The target, a YdhG-like domain-containing protein from Lewinella sp. 4G2: MLMLDQDQVLDEFYQRLPENQQVIALVLRELIHETLPEVKEKISWGSPFFNGKRNICYLWVPSKKNPNNAGELGICFNYAPDIEHGGYLDMADRTRYGCHYFNSAEEIDVEALRDILLKAWAR

The starting design, a 74-residue minibinder: MTEAERIKLFRELIRDALRSSELLKSPEGRKEYIDEIRALAKAAGVEFDAEDLAKMPMHKLLQIYFALKREAAQ

Here is the predicted structure of the unmutated complex.
């Protein structure tokens, strides 16, 4: 079975998002690629994963069943306990991934995220 | 470019992305946004066909816009 073109699958993920979520996702996507120019992006488990030697982070659309706990769109970092993130990432009941959820692109803390991305990359 | 300059540019891109999202909600705003992209591109020595841009989804238009704004800020 041939694999689908990742560029096409990525385009479809972003295009189908409701506008508010799409704006947040596109800004995060741009920030990730600008901060980590060697990062590779592909769809895994229905969401964009950003990978180096291992997965660095992924974007996540939270379940509508818990909309008030998660915001509109999240970014989740692999091995978050090993990253000094100052509490920006929330583990919830997870053991590996820590996430931050946004309701608007205005909420994106550029300094915090660039710092976390660089630290995650350097691991 | 310094880290402080990169952060400032991204904060400007966030504001621009929010404005662009509002424009794209209507046919009139969409035309205004496409006209702005074409003006930025022309200043950078690149021309886009308005019909080609009009067929593009929002995520493609924002990618082009981000690239043009970064180039203009250099």
């Amino acid at each position: 079975m041939l694999m689908l073109d990742q560029d096409q699958v990525l385009d479809e993920f972003y295009q189908r998002l409701p506008e508010n979520q799409q704006v947040i996702a596109l800004v995060l996507r741009e920030l990730i690629h600008e901060t980590l120019p060697e990062v590779k992006e592909k769809i895994s488990w229905g969401s964009p994963f950003f990978n180096g030697k291992r997965n660095i982070c992924y974007l996540w659309v939270p379940s509508k069943k818990n909309p008030n706990n998660a915001g509109e769109l999240g970014i989740c970092f692999n091995y978050a306990p090993d990253i000094e993130h100052g509490g920006y990432l929330d583990m919830a009941d997870r053991t590996r991934y820590g996430c931050h959820y946004f309701n608007s692109a205005e909420e994106i803390d550029v300094e915090a995220l660039r710092d976390i991305l660089l630290k995650a990359w350097a691991r | 470019m310094t880290e402080a300059e990169r952060i400032k540019l991204f904060r400007e891109l966030i504001r621009d992305a929010l404005r662009s999202s509002e424009l794209l909600k209507s046919p009139e705003g969409r035309k205004e946004y496409i006209d702005e992209i074409r003006a930025l591109a022309k200043a950078a020595g690149v021309e886009f066909d308005a019909e080609d841009l009009a067929k593009m989804p929002m995520h493609k238009l924002l990618q082009i816009y981000f690239a043009l704004k970064r180039e203009a800020a250099q």

The site is mostly helical, with the target's hydrophobic Val23, Leu26, Val27, Leu31, Ile108 and Val110 among charged residues such as Asp11, Glu19, Glu30, Glu34, Glu111 and Arg114. The binder covers it with helices 1 and 4. All structures and outcomes here are computed, and none has been checked by experiment.

Each candidate is compared with the parent, the best design so far. Replaced residues always belong to the binder, and the partners they contact belong to the target.

The first candidate changes Ile7 to Arg and Phe66 to Ala, and it underperforms badly in silico. In the parent, Ile7 rests against Val110 and Glu111, and Phe66 against Glu30. The candidate has no reliable pose, perhaps because it gives up nonpolar packing on both helices.

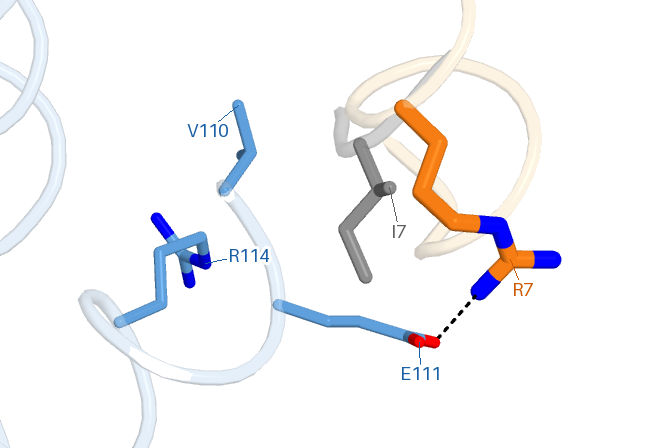
Ile7 to Arg beside the target's Val110, Glu111 and Arg114, with the old side chain gray, the new one orange and target residues blue. Throughout, dashed lines are the polar contacts of just the one model drawn; some don't hold up in repeat predictions, and the text doesn't count them.

With Leu18 to Ile and Met58 to Phe, predicted affinity is higher. Ile18 keeps leucine's contacts with Ala105 and Glu106. Where Met58 lay against Glu19 and Gln22, Phe58 meets Gln22 and Val23, a plausible hydrophobic partner for its ring. The binder's Lys25 slips off Glu19. Neither replacement can be credited alone, and both pass into the new parent.

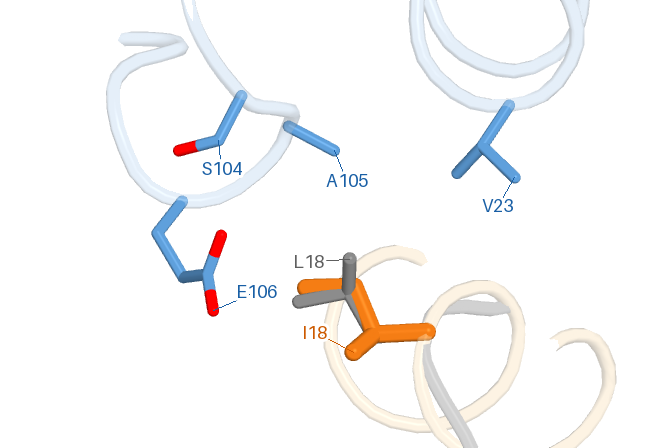
Leu18 to Ile, with the target's Val23, Ser104, Ala105 and Glu106.

Arg6 to Asp with Ala17 to Ile is expected to reduce affinity sharply. Asp6 trades arginine's salt bridge to Glu34 for one to Arg114, while the binder's Glu3 loses its own bridge to Arg114. Ile17 reaches Val27 and Glu30, where alanine only grazed the target. The two binder acids may be competing for one arginine.

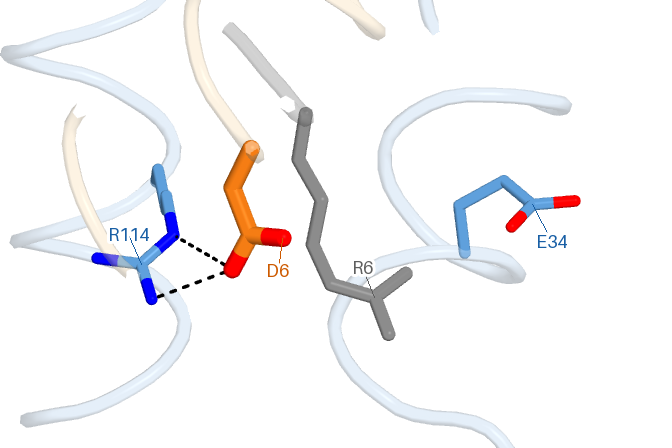
Arg6 to Asp, with the target's Glu34 and Arg114.

Next come Glu3 to His and Lys25 to Ala, which together underperform in silico. His3 only brushes Glu111 and Arg114, and Ala25 has no lasting contact. Since Lys25 was already hardly touching Glu19, the lost salt bridge from Glu3 to Arg114 is the likelier cause.

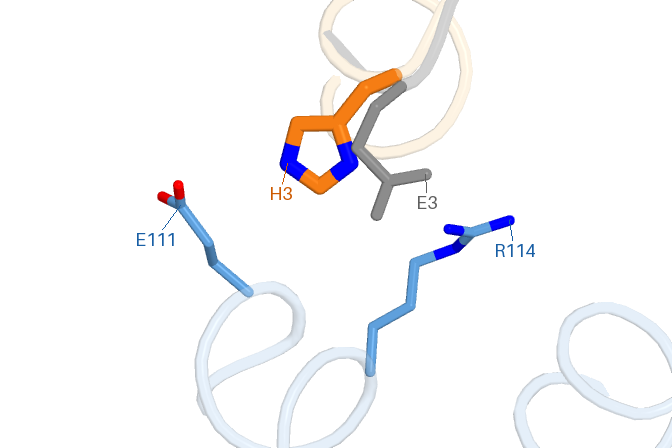
Glu3 to His, near the target's Glu111 and Arg114.

Predicted affinity is far lower with Glu3 to Ile and Lys60 to Glu, and no dependable pose emerges. The salt bridges to Arg114 and Asp11 both lose their binder partner. In the parent's arrangement, Glu60 would also face Asp11, probably repelling it.

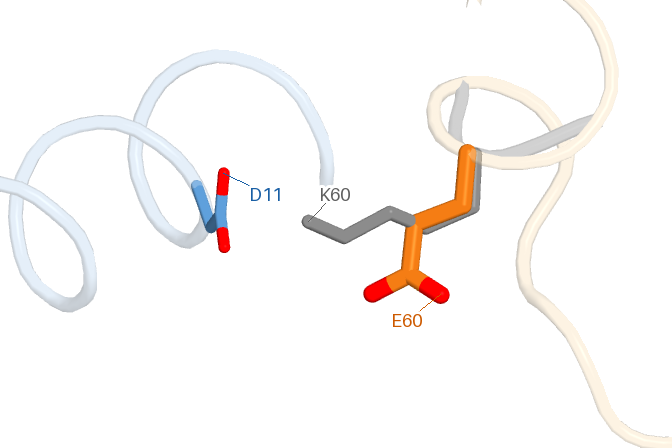
Lys60 to Glu, with the target's Asp11.

Arg6 to Ile with Lys60 to Arg leaves predicted affinity about level, so the parent stays. Ile6 still leans on Arg114, giving up both the bridge to Glu34 and the like-charge encounter with Arg114, effects that may offset each other. Arg60 preserves the positive charge and the bridge to Asp11.

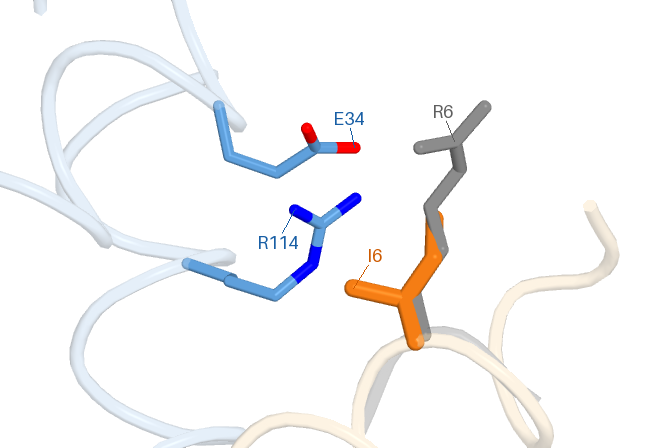
Arg6 to Ile, with the target's Glu34 and Arg114.

Combining Phe10 to Leu with Arg70 to Phe gives a tie in silico, and neither is kept. Leu10 holds Glu34 and Val110 but lets go of Glu30 and Leu31. Phe70 exchanges a salt bridge to Glu30 for packing against Glu30 and Glu34, which may make up for the smaller residue at position 10.

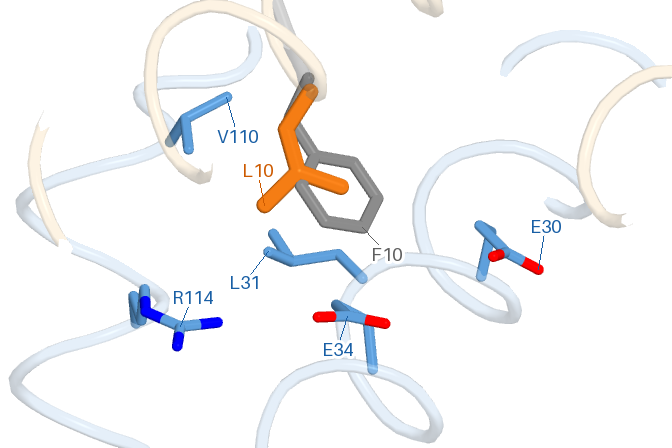
Phe10 to Leu, among the target's Glu30, Leu31, Glu34, Val110 and Arg114.

Ile7 to Leu and Arg11 to Trp give a much lower predicted affinity. Leu7 touches Val110 and Glu111 just as isoleucine did, and Trp11 settles against Val110, which Arg11 only skimmed. The contacts do not explain the drop, though a positive charge near Glu111 is gone.

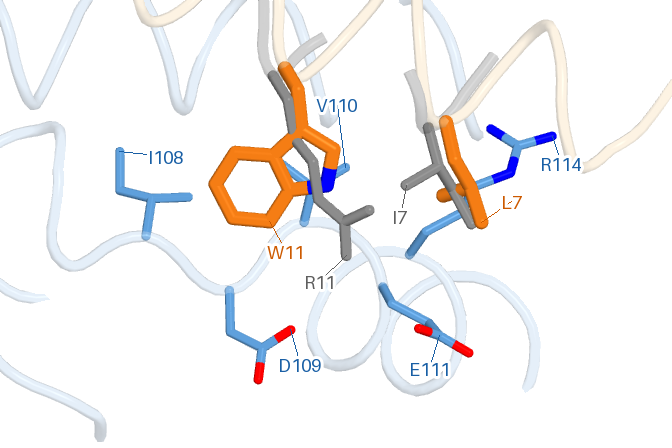
Ile7 to Leu and Arg11 to Trp, with the target's Ile108, Asp109, Val110, Glu111 and Arg114.

A candidate with Phe10 to Leu and Phe66 to Leu underperforms by a wide margin in silico. Leu10 contacts Leu31, Glu34, Val110 and Arg114 but leaves Glu30, which Leu66 scarcely reaches. Both rings used to cover that glutamate. Because Leu10 was tolerated alongside Phe70, suspicion falls on shrinking position 66, or on losing both rings together.

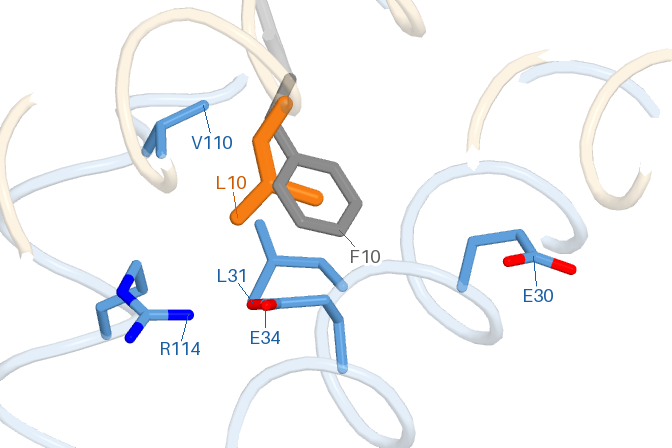
Phe10 to Leu, with the target's Glu30, Leu31, Glu34, Val110 and Arg114.

Pairing Arg6 to Met with Phe10 to Leu is expected to reduce affinity. Met6 lies against Glu34 without a charge to pair with it, and the binder's Arg70 picks up a bridge to that residue. Leu10 touches only Val110 and Arg114, so thinner packing around Glu30 and Leu31 may be the cost.

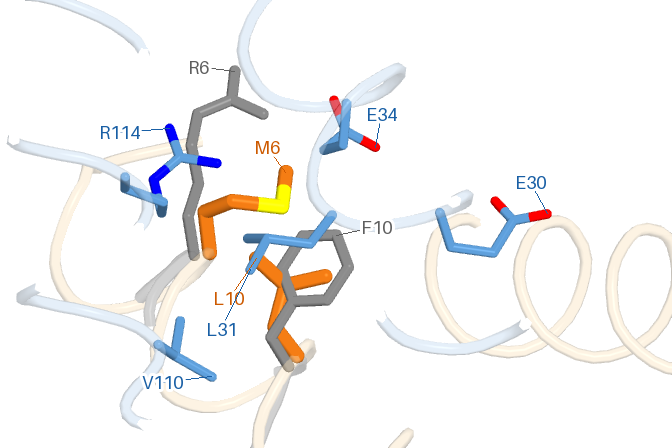
Arg6 to Met and Phe10 to Leu, with the target's Glu30, Leu31, Glu34, Val110 and Arg114.

For Ser21 to Arg with Phe58 to His, predicted affinity is much lower. Arg21 loses serine's hydrogen bond to Glu19, instead bonding to Asn20 and lying along Glu19 and Val23. His58 makes only glancing contact with Glu19 and Gln22. The smaller, more polar ring seems a poor substitute for phenylalanine, although either replacement could be responsible.

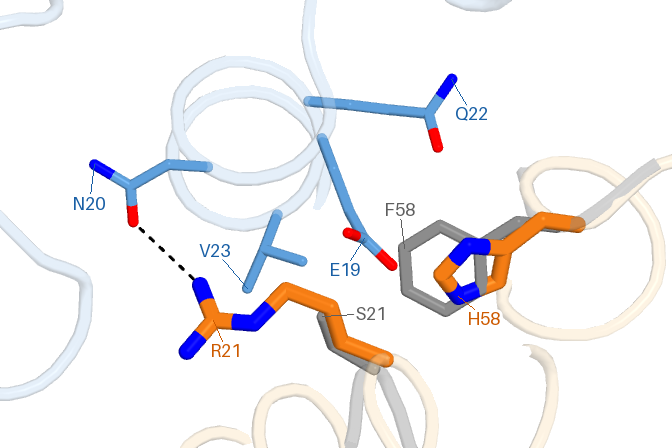
Ser21 to Arg and Phe58 to His, with the target's Glu19, Asn20, Gln22 and Val23.

Phe58 to Thr with Gln63 to Tyr underperforms in silico. Thr58 touches only Glu19. Gln63 barely reached Arg29, whereas Tyr63 hydrogen bonds to Asp11 and the Gln22 backbone and lies against Asp11, Tyr14, Gln15 and Leu26. The pose shifts, however, and the binder's Ile18, Pro57 and His59 come off Ala105, Gln15 and Leu26 respectively. A well-connected new residue apparently need not repay what is lost elsewhere.

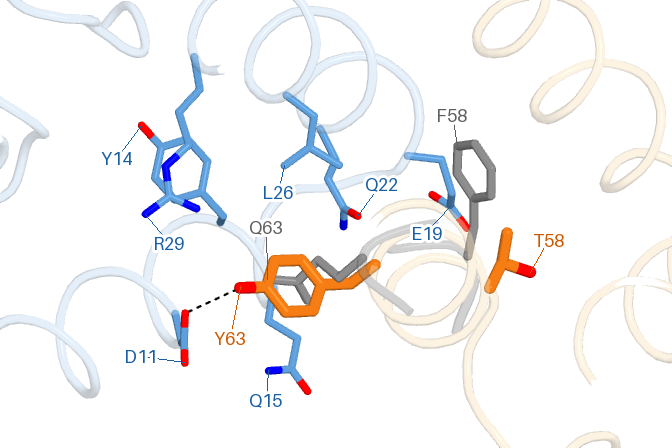
Phe58 to Thr and Gln63 to Tyr, with the old binder laid onto the new pose beside the target's Asp11, Tyr14, Gln15, Glu19, Gln22, Leu26 and Arg29.

Changing Arg6 to Glu and Lys25 to Asp is expected to reduce affinity greatly, and the binder finds no trustworthy pose. The old side chains sat near Glu34 and Glu19 respectively, so reversing both charges probably turns attraction into repulsion.

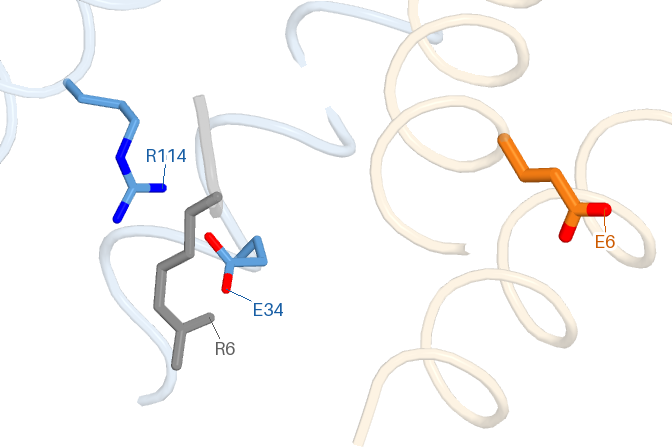
Arg6 to Glu, with the candidate laid onto the parent's pose beside the target's Glu34 and Arg114.

Glu3 to Tyr and Lys60 to Phe together fall far below the parent in silico. Tyr3 just grazes Glu111, and Phe60 sits against Asp11 with no charge to offer. The salt bridges to Arg114 and Asp11 disappear, and aromatic bulk seems unable to stand in for them.

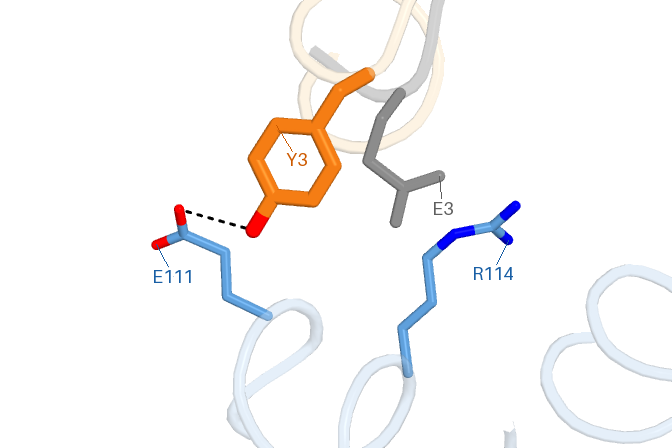
Glu3 to Tyr, near the target's Glu111 and Arg114.

Leu24 to Asn with His59 to Asn is expected to enhance affinity greatly. Leu24 had no persistent partner, but the Asn24 amide hydrogen bonds to Glu19. The smaller Asn59 keeps Gln15 and releases Leu26, while the binder's Gln63 now packs against Leu26 and hydrogen bonds to Arg29. Phe58 moves from Gln22 and Val23 to Glu19, and Phe10 leaves Glu34. The new bond and the repacking may both help, and this candidate becomes the parent.

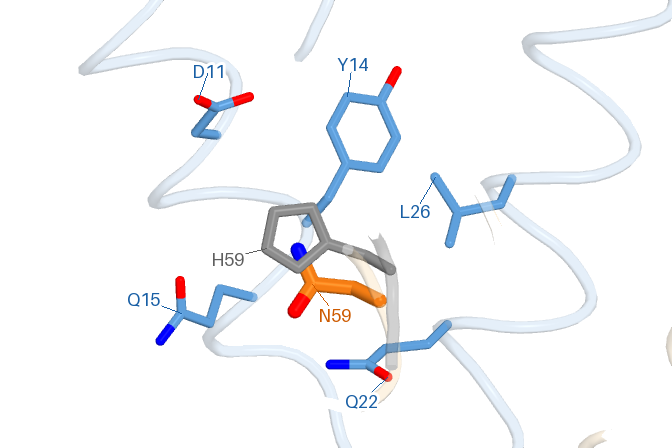
His59 to Asn, with the target's Asp11, Tyr14, Gln15, Gln22 and Leu26.

Predicted affinity is lower with Glu3 to Phe and Leu13 to Met. Phe3 lies against Glu111 and Arg114, and Met13 reaches Val27 and Glu30, where leucine only brushed Glu30. The added packing probably fails to cover the lost salt bridge to Arg114.

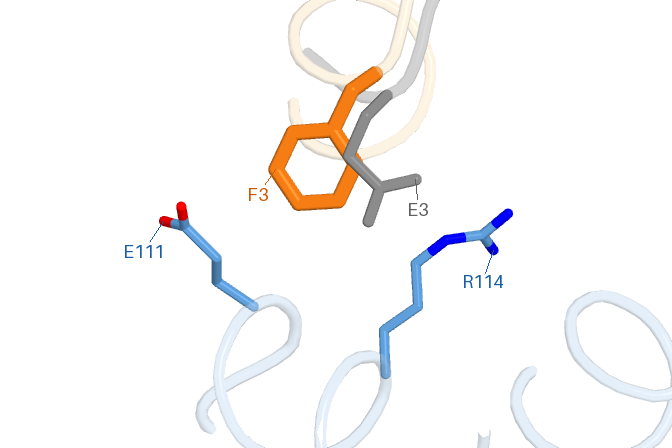
Glu3 to Phe, with the target's Glu111 and Arg114.

Ala17 to Lys with Phe58 to Trp underperforms severely in silico, leaving no reliable pose. Ala17 sat at the edge of Val23 and Val27, an unpromising place for a long, charged side chain. Tryptophan may also be too large for phenylalanine's spot beside Glu19.

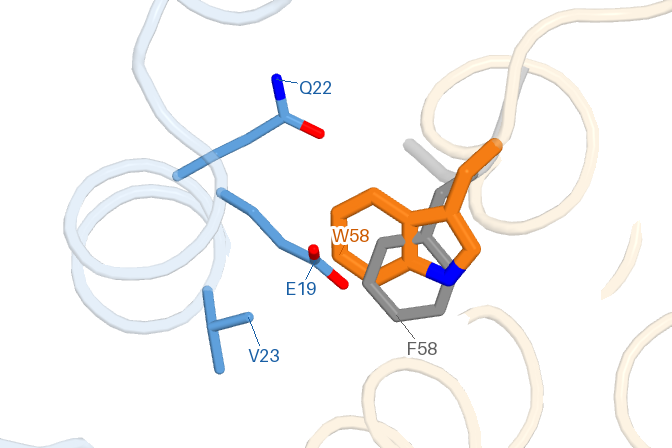
Phe58 to Trp, with the target's Glu19, Gln22 and Val23.

With Phe10 to Leu and Gln63 to Val, the candidate outperforms the parent in silico. Leu10 keeps Leu31 and Val110, exchanging Val27 and Glu30 for Glu34 and Arg114. Val63 drops the hydrogen bond to Arg29 but offers Leu26 a fully nonpolar partner. The binder's Arg11 gains a bridge to Glu111, and its Leu13 reaches Val27. Both replacements are kept, though leucine's mixed history suggests that its value depends on the rest of the design.

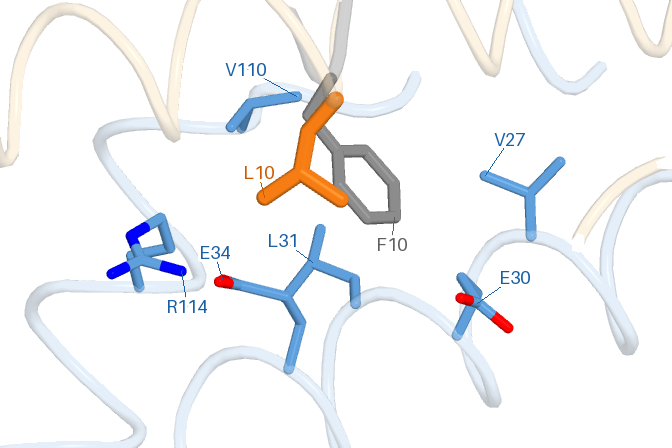
Phe10 to Leu, with the target's Val27, Glu30, Leu31, Glu34, Val110 and Arg114.

That candidate is the best overall, with a confidently modelled interface and a predicted affinity far above the starting design's. It carries Leu10, Ile18, Asn24, Phe58, Asn59 and Val63.

Its sequence is: MTEAERIKLLRELIRDAIRSSELNKSPEGRKEYIDEIRALAKAAGVEFDAEDLAKMPFNKLLVIYFALKREAAQ

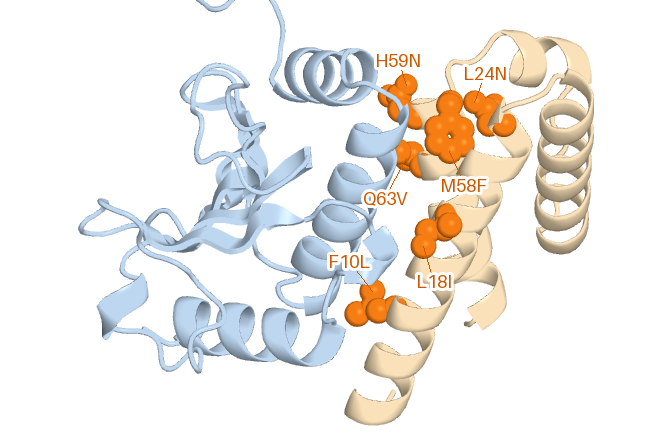
The final complex, with the target pale blue, the binder pale orange and side chains that differ from the start as orange spheres.

For this target, the predictions favor a nonpolar center edged with matched charges. On binder helix 1, aliphatic residues at positions 7, 10, 13, 14 and 18 cover the target's Val27, Leu31, Ala105, Ile108 and Val110. On helix 4, Leu62 and Val63 meet Leu26, while phenylalanines fit at 58, against Glu19 and Val23, and at 66, across Leu26, Val27 and Glu30.

Around that center, the predictions favor glutamate at binder position 3 for Arg114, arginine at 11 for Glu111, and lysine or arginine at 60 for Asp11. Small polar residues suit 21 and 24, which hydrogen bond to Glu19, and 59, beside Gln15 and Gln22. Arg6 and Arg70 bridge to Glu34 and Glu30, though each gave way to a nonpolar residue in a candidate that tied.

Because replacements came in pairs, the cautions are inferences. The predictions argue against an acid at binder position 6, losing the charge at 3 or 60, enlarging Ala17, shrinking Phe66, or exchanging Phe58 for a polar or bulkier residue.